Target: ABC transporter substrate-binding protein from Peptostreptococcaceae (the sequence may be one domain of it).

Target sequence: MKLKKLCSVFLLSSLILTGCSKASDGEAKEINNNVNVVSATVAATQVLDKLDATLVGIPTTKSDLPEKYKNLPEVGQAMNPDLEIVASLKPDVFIVDSMFKENVEKSMKEYNLDTFYFETGTYTQFLKSIEDLGEKINKQSEAKKLIDELEGVEQSVAEKDKKTR

Starting binder, a minibinder of 81 residues: NSSDSDSEEEVLLKAAKKIGLNPGFEASTEDLKLLLKKYGNVKAVRLAVEIALLIFVKNEEKKKEIEKKFDEAAEEYLKSQ

The two are predicted to dock like this:
């Protein structure tokens, strides 16, 4: 009977416990891969709420925003956000509607911003953009859940149309 | 241009954004009639309404109110065709 294999298993267990202790002592902050987002558009802000995203900046708008975001710093209107304010908030990701890409890119060379362009041209582009945004901010499960809900609405409406027609 | 030959997908998202961007998410029966007249597609506008409700509206009583207003507007639109 070879008992040397049992010693190897115990050593692996010790390494695992040590790793857990360090993660716990890391300010209790944990290794949360929370992505801090600045959103420059209302449509993206509402989607980000559905993704349970962490925002540090919101668009300037008269439109209603989700309650949890509405008191955050405002970064200007969607077609011309104030990039000085955006940069000062130190986002991990800056979200702009793709229709304003050319306006915003002219100014962005002065700022080191990781920018995601949210697509709202067609419904297919919108669904793809939700999926890509979820991957960008580590909210893949929430993005899939929202896409499934949207597809469920499509099916529900299609069934109503068949019955009435 | 795209307004005369907008695809169902373009109609859907344009209408959903117009509804969802109104302060207080107010969608009067007259607003919904105008969307139906502009796009001429009850299925696409209904889908746009339901998508807007899913993304922009959390209050269930408000959702039911807007759905009722849409049913009224759609019935009137179809009778006028």
């Amino acid at each position: 009977m070879k008992l040397k294999k049992l010693c190897s298993v115990f050593l692996l267990s010790s390494l695992i416990l040590t790793g857990c202790s360090k993660a716990s002592d890391g300010e209790a902050k944990e290794i949360n891969n929370n992505v801090n987002v600045v959103s420059a558009t209302v449509a993206a802000t509402q989607v980000l709420d559905k993704l349970d995203a962490t925002l540090v900046g919101i668009p300037t708008t008269k439109s209603d925003l989700p309650e949890k975001y509405k008191n955050l710093p405002e970064v200007g209107q969607a077609m011309n956000p104030d990039l000085e304010i955006v940069a000062s908030l130190k986002p991990d990701v800056f979200i702009v509607d793709s229709m304003f890409k050319e306006n915003v890119e002219k100014s962005m060379k002065e700022y080191n911003l990781d920018t995601f362009y949210f697509e709202t041209g067609t419904y297919t582009q919108f669904l793809k953009s939700i999926e890509d945004l979820g991957e960008k901010i580590n909210k893949q499960s929430e993005a899939k859940k929202l896409i499934d809900e949207l597809e469920g609405v499509e099916q529900s409406v299609a069934e109503k149309d068949k019955k009435t027609r | 241009n795209s307004s005369d030959s907008d695809s169902e997908e373009e109609v859907l998202l344009k209408a959903a954004k117009k509804i969802g961007l109104n302060p207080g998410f107010e969608a009067s029966t007259e607003d919904l009639k105008l969307l139906l007249k502009k796009y001429g597609n009850v299925k696409a506008v209904r889908l746009a309404v339901e998508i807007a409700l899913l993304i922009f509206v959390k209050n269930e009583e408000k959702k039911k109110e807007i759905e009722k207003k849409f049913d009224e507007a759609a019935e009137e639109y179809l009778k006028s065709q």

No binding has been measured for anything described here; the structures and the effects on binding are all computed predictions.

## Mutant 1: p.Leu21Pro

Q: The incumbent, meaning the best design so far, is at this point the starting design. Its Leu21, in helix 1, rests against the target's Val42, and its backbone hydrogen-bonds to the target's Ser63. What is the predicted binding outcome of p.Leu21Pro?

A: A reduction, by prediction. Pro21 keeps both the contact with Val42 and the backbone hydrogen bond to Ser63, so the contacts do not explain the loss. Proline's rigid ring tends to suit helices poorly, which may be the cause. The incumbent is unchanged.

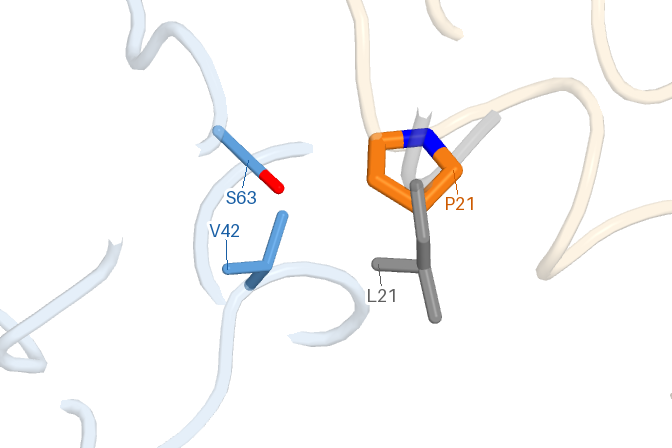
The p.Leu21Pro substitution, with the old side chain in gray, the new one in orange and the target's Val42 and Ser63 in blue. Dashes in these pictures mark polar contacts in a single prediction; the text goes by what most predictions agree on, which may be fewer bonds.

## Mutant 2: p.Ile55Leu

Q: Ile55, in helix 3 of the binder, lies against the target's Gln46, Phe126 and Leu150. When you have a moment, how is the p.Ile55Leu mutant predicted to compare with the incumbent in its affinity for the target?

A: It is predicted to fall short, though only probably. Leu55 still meets Phe126 and now reaches Leu146, but it leaves Gln46 and Leu150. The two side chains are equally greasy and equal in size, so the difference probably lies in their shape. The starting design remains the incumbent.

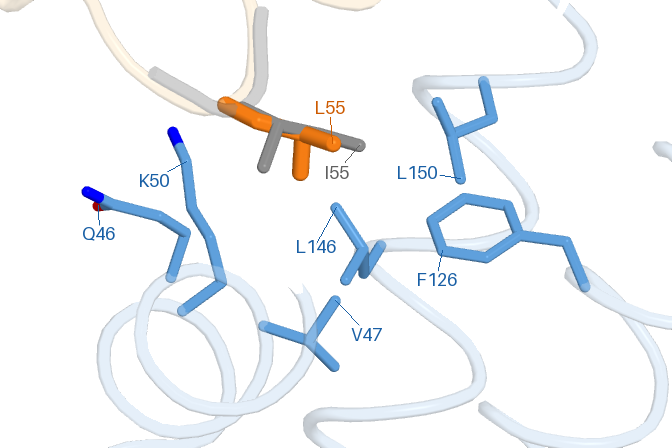
The p.Ile55Leu substitution, shown with the target's Gln46, Phe126, Leu146 and Leu150.

## Mutant 3: p.Leu21Val

Q: Back at Leu21, with its contact to the target's Val42 and its backbone hydrogen bond to Ser63, a milder substitution is tried. Is binding to the target predicted to be lower or higher after p.Leu21Val?

A: Probably lower, according to the prediction. Val21 keeps both interactions and also touches the target's Ala43, so the contact list gives no reason for a loss. Valine is smaller than leucine, and may simply fill the space less well. The incumbent stays as it is.

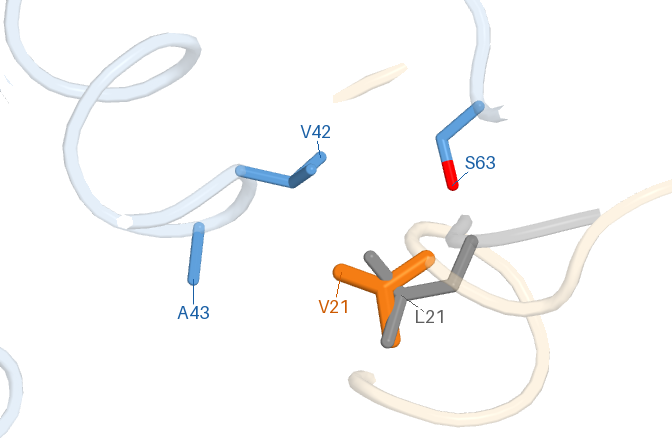
The p.Leu21Val substitution, shown with the target's Val42, Ala43 and Ser63.

## Mutant 4: p.Phe56Asn

Q: Phe56, in helix 3 of the binder, sits against the target's Ala43 and Gln46. Is it correct to say that the p.Phe56Asn mutant is predicted to outperform the incumbent in binding the target?

A: Incorrect; it is predicted to bind less well. Asn56 still meets Gln46 but no longer Ala43, and the backbone hydrogen bond from the binder's Leu21 to the target's Ser63 disappears too. Asparagine is smaller and polar, so it likely offers Ala43 too little greasy surface. The starting design is still the one to beat.

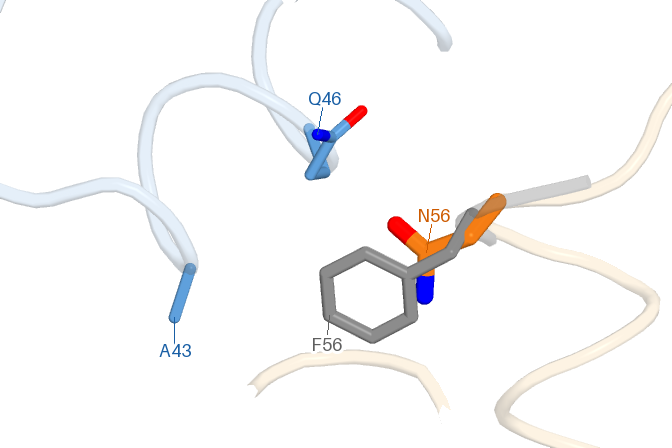
The p.Phe56Asn substitution, shown with the target's Ala43 and Gln46.

## Mutant 5: p.Leu54Ser

Q: Leu54, in helix 3 of the binder, nestles against the target's Glu149 and Leu150, while its backbone hydrogen-bonds to the target's Lys50. What is the predicted binding outcome of p.Leu54Ser?

A: A large reduction, by prediction. The backbone hydrogen bond to Lys50 survives and Ser54 forms a new one with Glu149, but the contact with Leu150 is gone. The likely reason is that a small polar side chain cannot replace leucine's greasy surface. The incumbent does not change.

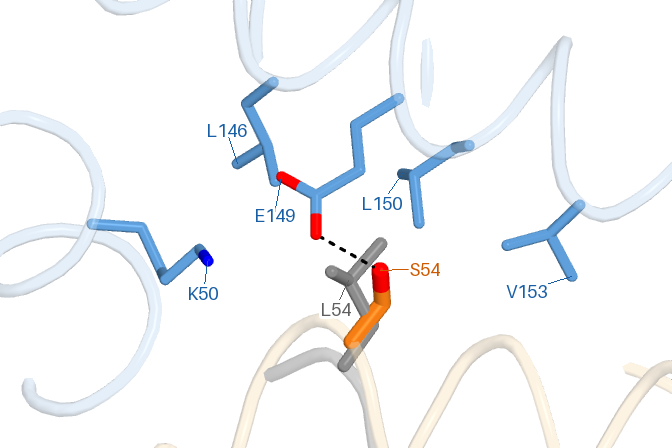
The p.Leu54Ser substitution, shown with the target's Lys50, Glu149 and Leu150.

## Mutant 6: p.Leu54Arg

Q: The same Leu54, touching the target's Glu149 and Leu150 and bonded through its backbone to Lys50, is now exchanged for a long, positively charged residue. How is the p.Leu54Arg mutant predicted to compare with the incumbent in affinity?

A: It is predicted to fall short. Arg54 forms a salt bridge with Glu149, touches Val153 and keeps the backbone hydrogen bond to Lys50; elsewhere, the binder's Glu9 gains a hydrogen bond to the target's Thr122. Contact with Leu150 is lost, as it is with serine, and the new charge pairing probably does not make up for it. The starting design stays in place.

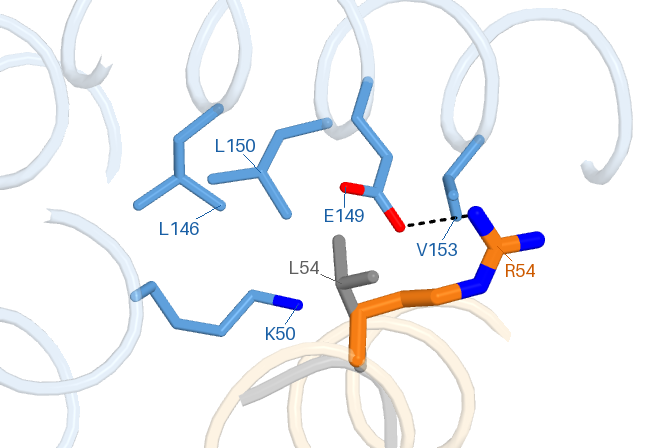
The p.Leu54Arg substitution, shown with the target's Lys50, Glu149, Leu150 and Val153.

## Mutant 7: p.Leu13Tyr + p.Pro23Asn + p.Arg46Tyr

Q: Three binder residues change together. Leu13, in helix 1, lies against the target's Thr120 and Phe126. Pro23, in a loop, only grazes Lys62 and Asp64. Arg46, in helix 3, rests on Val157 but sits near Lys160, which is also positive. Is predicted binding lower or higher after p.Leu13Tyr + p.Pro23Asn + p.Arg46Tyr?

A: Much lower, by prediction. The model does not place this mutant reliably on the target, so no new contacts can be read for any of the three residues. Nor can the loss be assigned to one of them, since they are not tested apart. The incumbent is unaltered.

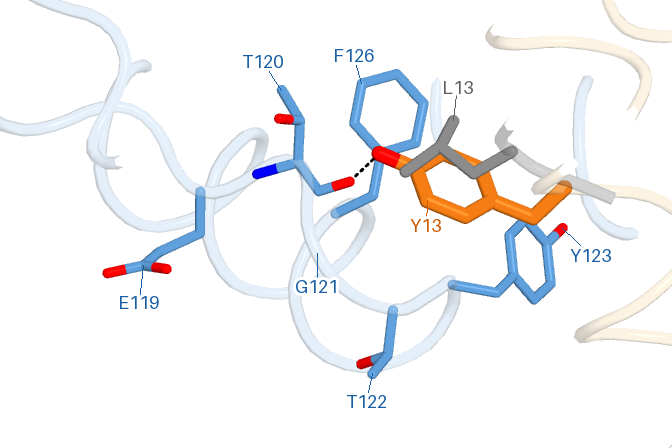
The p.Leu13Tyr substitution, shown with the target's Thr120, Tyr123 and Phe126.

## Mutant 8: p.Lys43Arg + p.Glu50Met + p.Ile51Ala

Q: This trio lies in helix 3 of the binder. Lys43 contacts the target's Asp161, Glu50 contacts Val153 and Val157, and Ile51 contacts Tyr123 and Leu150. Is it correct to say that the p.Lys43Arg + p.Glu50Met + p.Ile51Ala mutant is predicted to outperform the incumbent?

A: Incorrect; it is predicted to underperform. Arg43 keeps Asp161, Met50 keeps only Val153, and Ala51 makes just slight contact with Leu150 and Val153. Other binder residues gain contacts: Glu9 hydrogen-bonds to Thr122, Leu13 touches Gly121 and Asp71 forms a salt bridge with Lys160. The shrinkage at position 51 may contribute to the loss, but the trio is not separated. The starting design remains the incumbent.

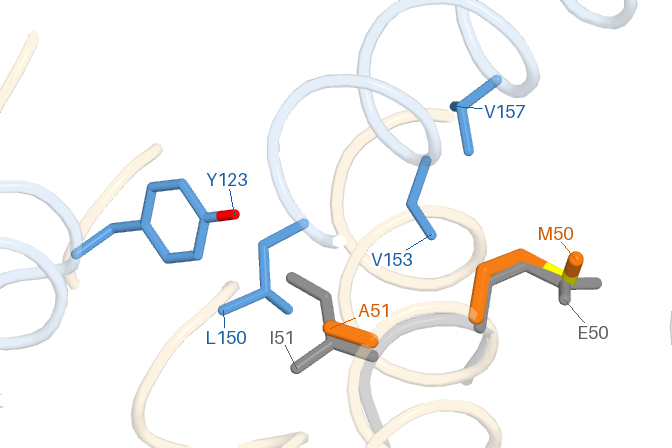
The p.Glu50Met and p.Ile51Ala substitutions, shown with the target's Tyr123, Leu150, Val153 and Val157.

## Mutant 9: p.Ala44Met

Q: Ala44, in helix 3 of the binder, has no lasting contact with the target. What is the predicted binding outcome of p.Ala44Met?

A: An improvement, by prediction. Met44 does not touch the target either. The binder's Arg46 no longer sits close to the target's similarly charged Lys160, but whether that matters is unclear, and the contacts do not otherwise explain the gain. The incumbent now carries p.Ala44Met.

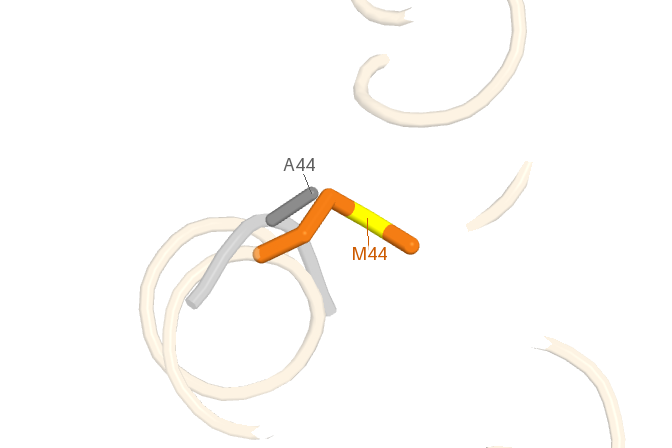
The p.Ala44Met substitution, with no target residue close enough to be drawn.

## Mutant 10: p.Leu12Tyr

Q: Leu12, in helix 1 of the binder, rests against the target's Tyr123. When convenient, how is the p.Leu12Tyr mutant predicted to compare with the incumbent in affinity?

A: It is predicted to fall short. Tyr12 still meets Tyr123, but the binder's Leu47 loses its contact with the target's Val153, and Arg46 is again near Lys160. Tyrosine is bulkier than leucine, and may disturb the fit around it. The incumbent keeps only p.Ala44Met.

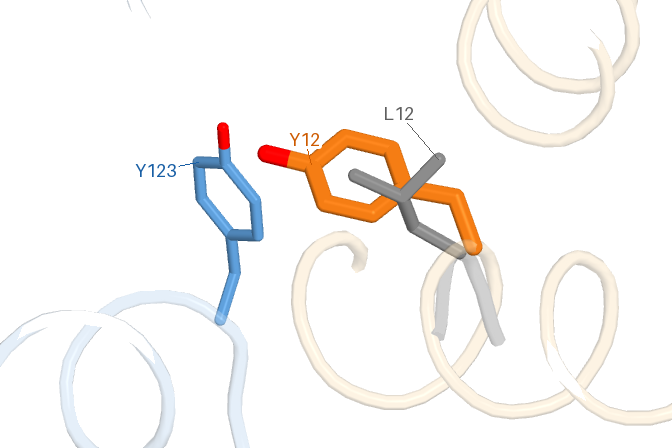
The p.Leu12Tyr substitution, shown with the target's Tyr123.

## Mutant 11: p.Lys37Glu

Q: Lys37 is in helix 2 of the binder, without any lasting contact with the target. Is predicted binding lower or higher after p.Lys37Glu?

A: Higher, by prediction. Glu37 does not reach the target, and no contact elsewhere changes. The substitution reverses a charge, but nothing in the contacts shows how that helps. The incumbent now carries p.Ala44Met + p.Lys37Glu.

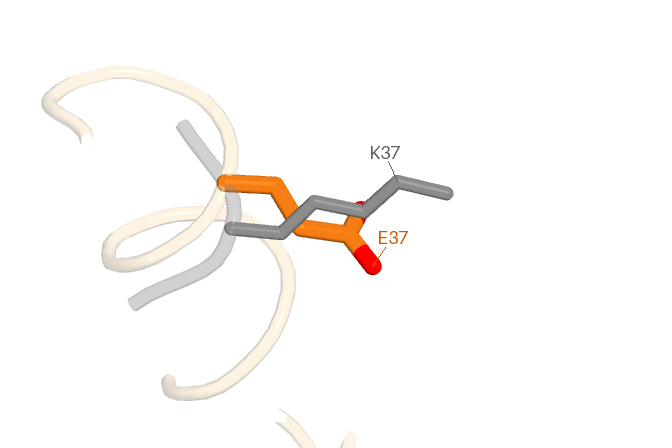
The p.Lys37Glu substitution, with no target residue close enough to be drawn.

## Mutant 12: p.Leu12Ala

Q: Leu12 again, resting against the target's Tyr123, is this time cut down in size. Is it correct to say that the p.Leu12Ala mutant is predicted to outperform the incumbent?

A: Incorrect; it is predicted to be far weaker. Ala12 has no lasting contact with the target. The binder's Glu9 loses its hydrogen bonds to Thr124, and Leu47 loses Val153, while Leu54 gains Leu146. Alanine is probably too small to cover Tyr123. The incumbent is retained.

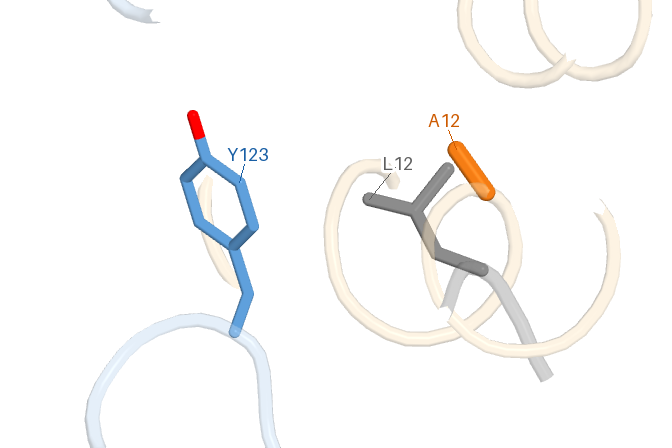
The p.Leu12Ala substitution, shown with the target's Tyr123.

## Mutant 13: p.Pro23Glu

Q: In the incumbent, Pro23, in a binder loop, lies against the target's Lys62. What is the predicted binding outcome of p.Pro23Glu?

A: A reduction, by prediction. Glu23 hydrogen-bonds to the target's Ser63 but gives up the contact with Lys62, and no salt bridge to that lysine appears despite the opposite charges. The binder's Leu54 gains Leu146. The lost contact with Lys62 may outweigh the new bond. The incumbent stands.

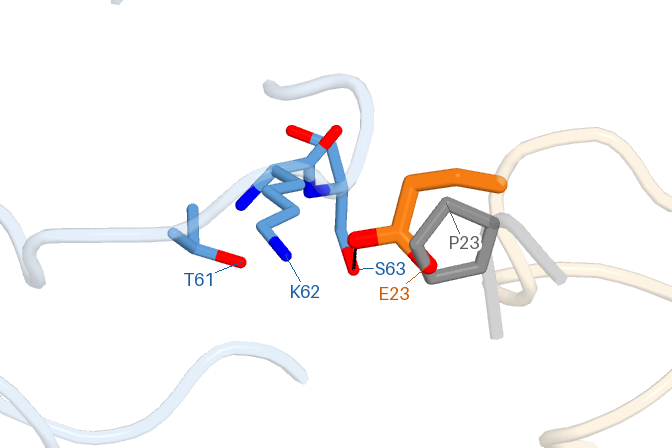
The p.Pro23Glu substitution, shown with the target's Lys62 and Ser63.

## Mutant 14: p.Ser3Phe + p.Lys17Phe + p.Lys62Arg

Q: Three binder residues change. Ser3, in a loop, has no lasting contact with the target. Lys17, in helix 1, touches and hydrogen-bonds to the target's Thr120. The binder's own Lys62, in helix 4, just brushes the target's Asp64. How is the p.Ser3Phe + p.Lys17Phe + p.Lys62Arg mutant predicted to compare with the incumbent?

A: It is predicted to outperform it. Phe17 now lies against the target's Ala43, Thr120 and Phe126, whereas Phe3 and Arg62 have no lasting contact. Elsewhere in the binder, Leu54 gains Leu146 and Phe56 loses Ala43. Phe17's aromatic surface is a plausible source of the gain, but no mutant isolates it. The incumbent now carries these three substitutions with p.Ala44Met and p.Lys37Glu.

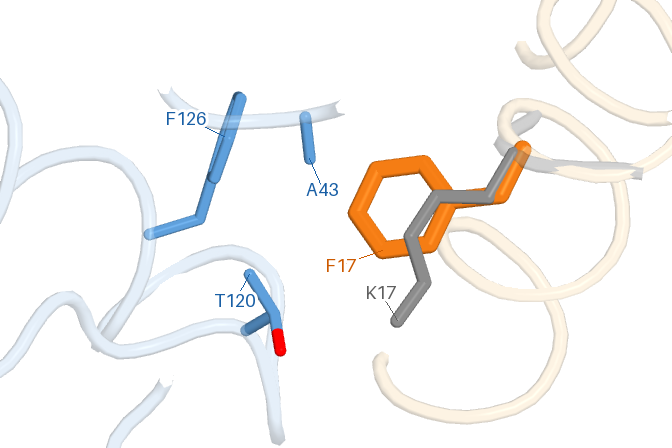
The p.Lys17Phe substitution, shown with the target's Ala43, Thr120 and Phe126.

## Mutant 15: p.Leu47Ser

Q: Leu47, in helix 3 of the binder, sits against the target's Val153, Glu154 and Val157. Is predicted binding lower or higher after p.Leu47Ser?

A: Much lower, by prediction. Ser47 keeps only faint contact with Val153 and Val157. The binder's Ile51 gains Val153 and Leu54 a backbone hydrogen bond to Lys50, but contacts from Pro23 to Lys62, Lys43 to Asp161 and Leu54 to Leu146 are lost. Serine is likely too small and polar for these valines. The incumbent holds.

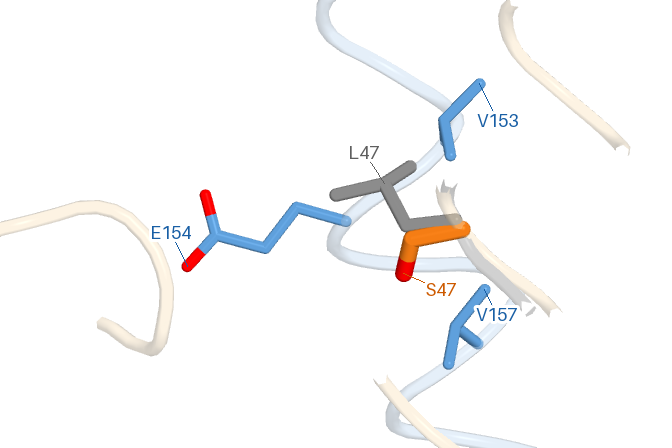
The p.Leu47Ser substitution, shown with the target's Val153, Glu154 and Val157.

## Mutant 16: p.Ile51Tyr

Q: Ile51, in helix 3 of the binder, meets the target's Tyr123 and Leu150. Is it correct to say that the p.Ile51Tyr mutant is predicted to outperform the incumbent?

A: Incorrect; it is predicted to be far weaker. Tyr51 keeps both contacts and adds Val153, and Leu54 gains a backbone hydrogen bond to Lys50. However, the binder's Leu12 loses Tyr123, Leu21 loses Ala43 and Leu54 loses Leu146. The larger ring probably pushes its neighbours out of place. The incumbent is not replaced.

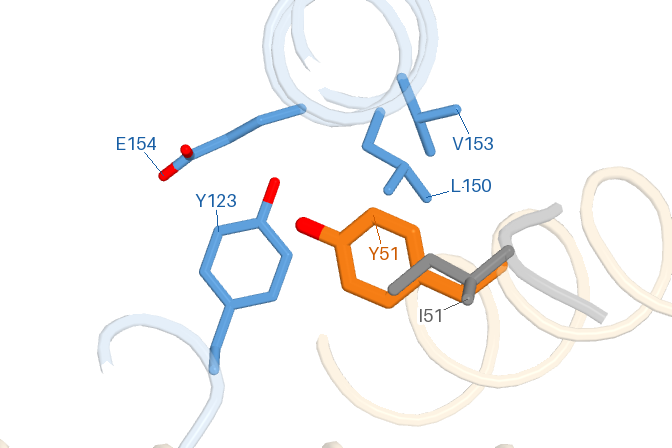
The p.Ile51Tyr substitution, shown with the target's Tyr123, Leu150, Val153 and Glu154.

## The overall best

Q: Which design is the overall best, and how does it compare with the start?

A: It is the starting design with p.Ala44Met + p.Lys37Glu + p.Ser3Phe + p.Lys17Phe + p.Lys62Arg, and it is predicted to bind far better than the start.

Final binder: NSFDSDSEEEVLLKAAFKIGLNPGFEASTEDLKLLLEKYGNVKMVRLAVEIALLIFVKNEERKKEIEKKFDEAAEEYLKSQ

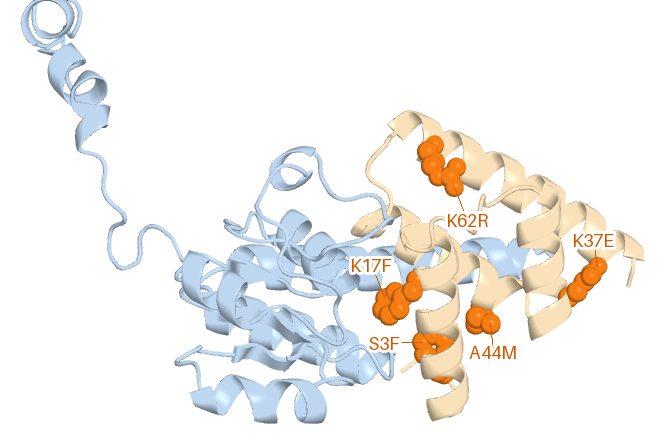
The whole final complex, with the target in pale blue, the binder in pale orange and the side chains that differ from the start as orange spheres.

## What this target wants

Q: What do the predictions favor in a binder for this target?

A: They favor a well-fitted greasy face on helices 1 and 3. Leu12 suits the target's Tyr123: alanine is too small and tyrosine no better. Leu47 covers Val153 and Val157, and serine there is costly. Leu54 belongs against Leu150; neither serine nor arginine replaces it, even when bonded to Glu149. Ile51 is best left alone, since tyrosine fares badly and alanine does poorly, though only in company. Ile55 is probably better than leucine, and Phe56 better than asparagine. At position 21, leucine is favored over proline and, less surely, over valine.

At the edges, Pro23 against the target's Lys62 is preferred to glutamate. Phenylalanine at 17 looks promising beside Ala43, Thr120 and Phe126, but it arrived with two other substitutions. Glu9, bonded to Thr124, and Lys58, paired with Asp49, are polar contacts worth keeping, although neither was varied.

The things to avoid are small or polar side chains in the greasy center, and bulk that displaces neighbours. New contacts alone do not guarantee a better prediction, and p.Ala44Met and p.Lys37Glu show that positions away from the target can matter too, for reasons the contacts leave open.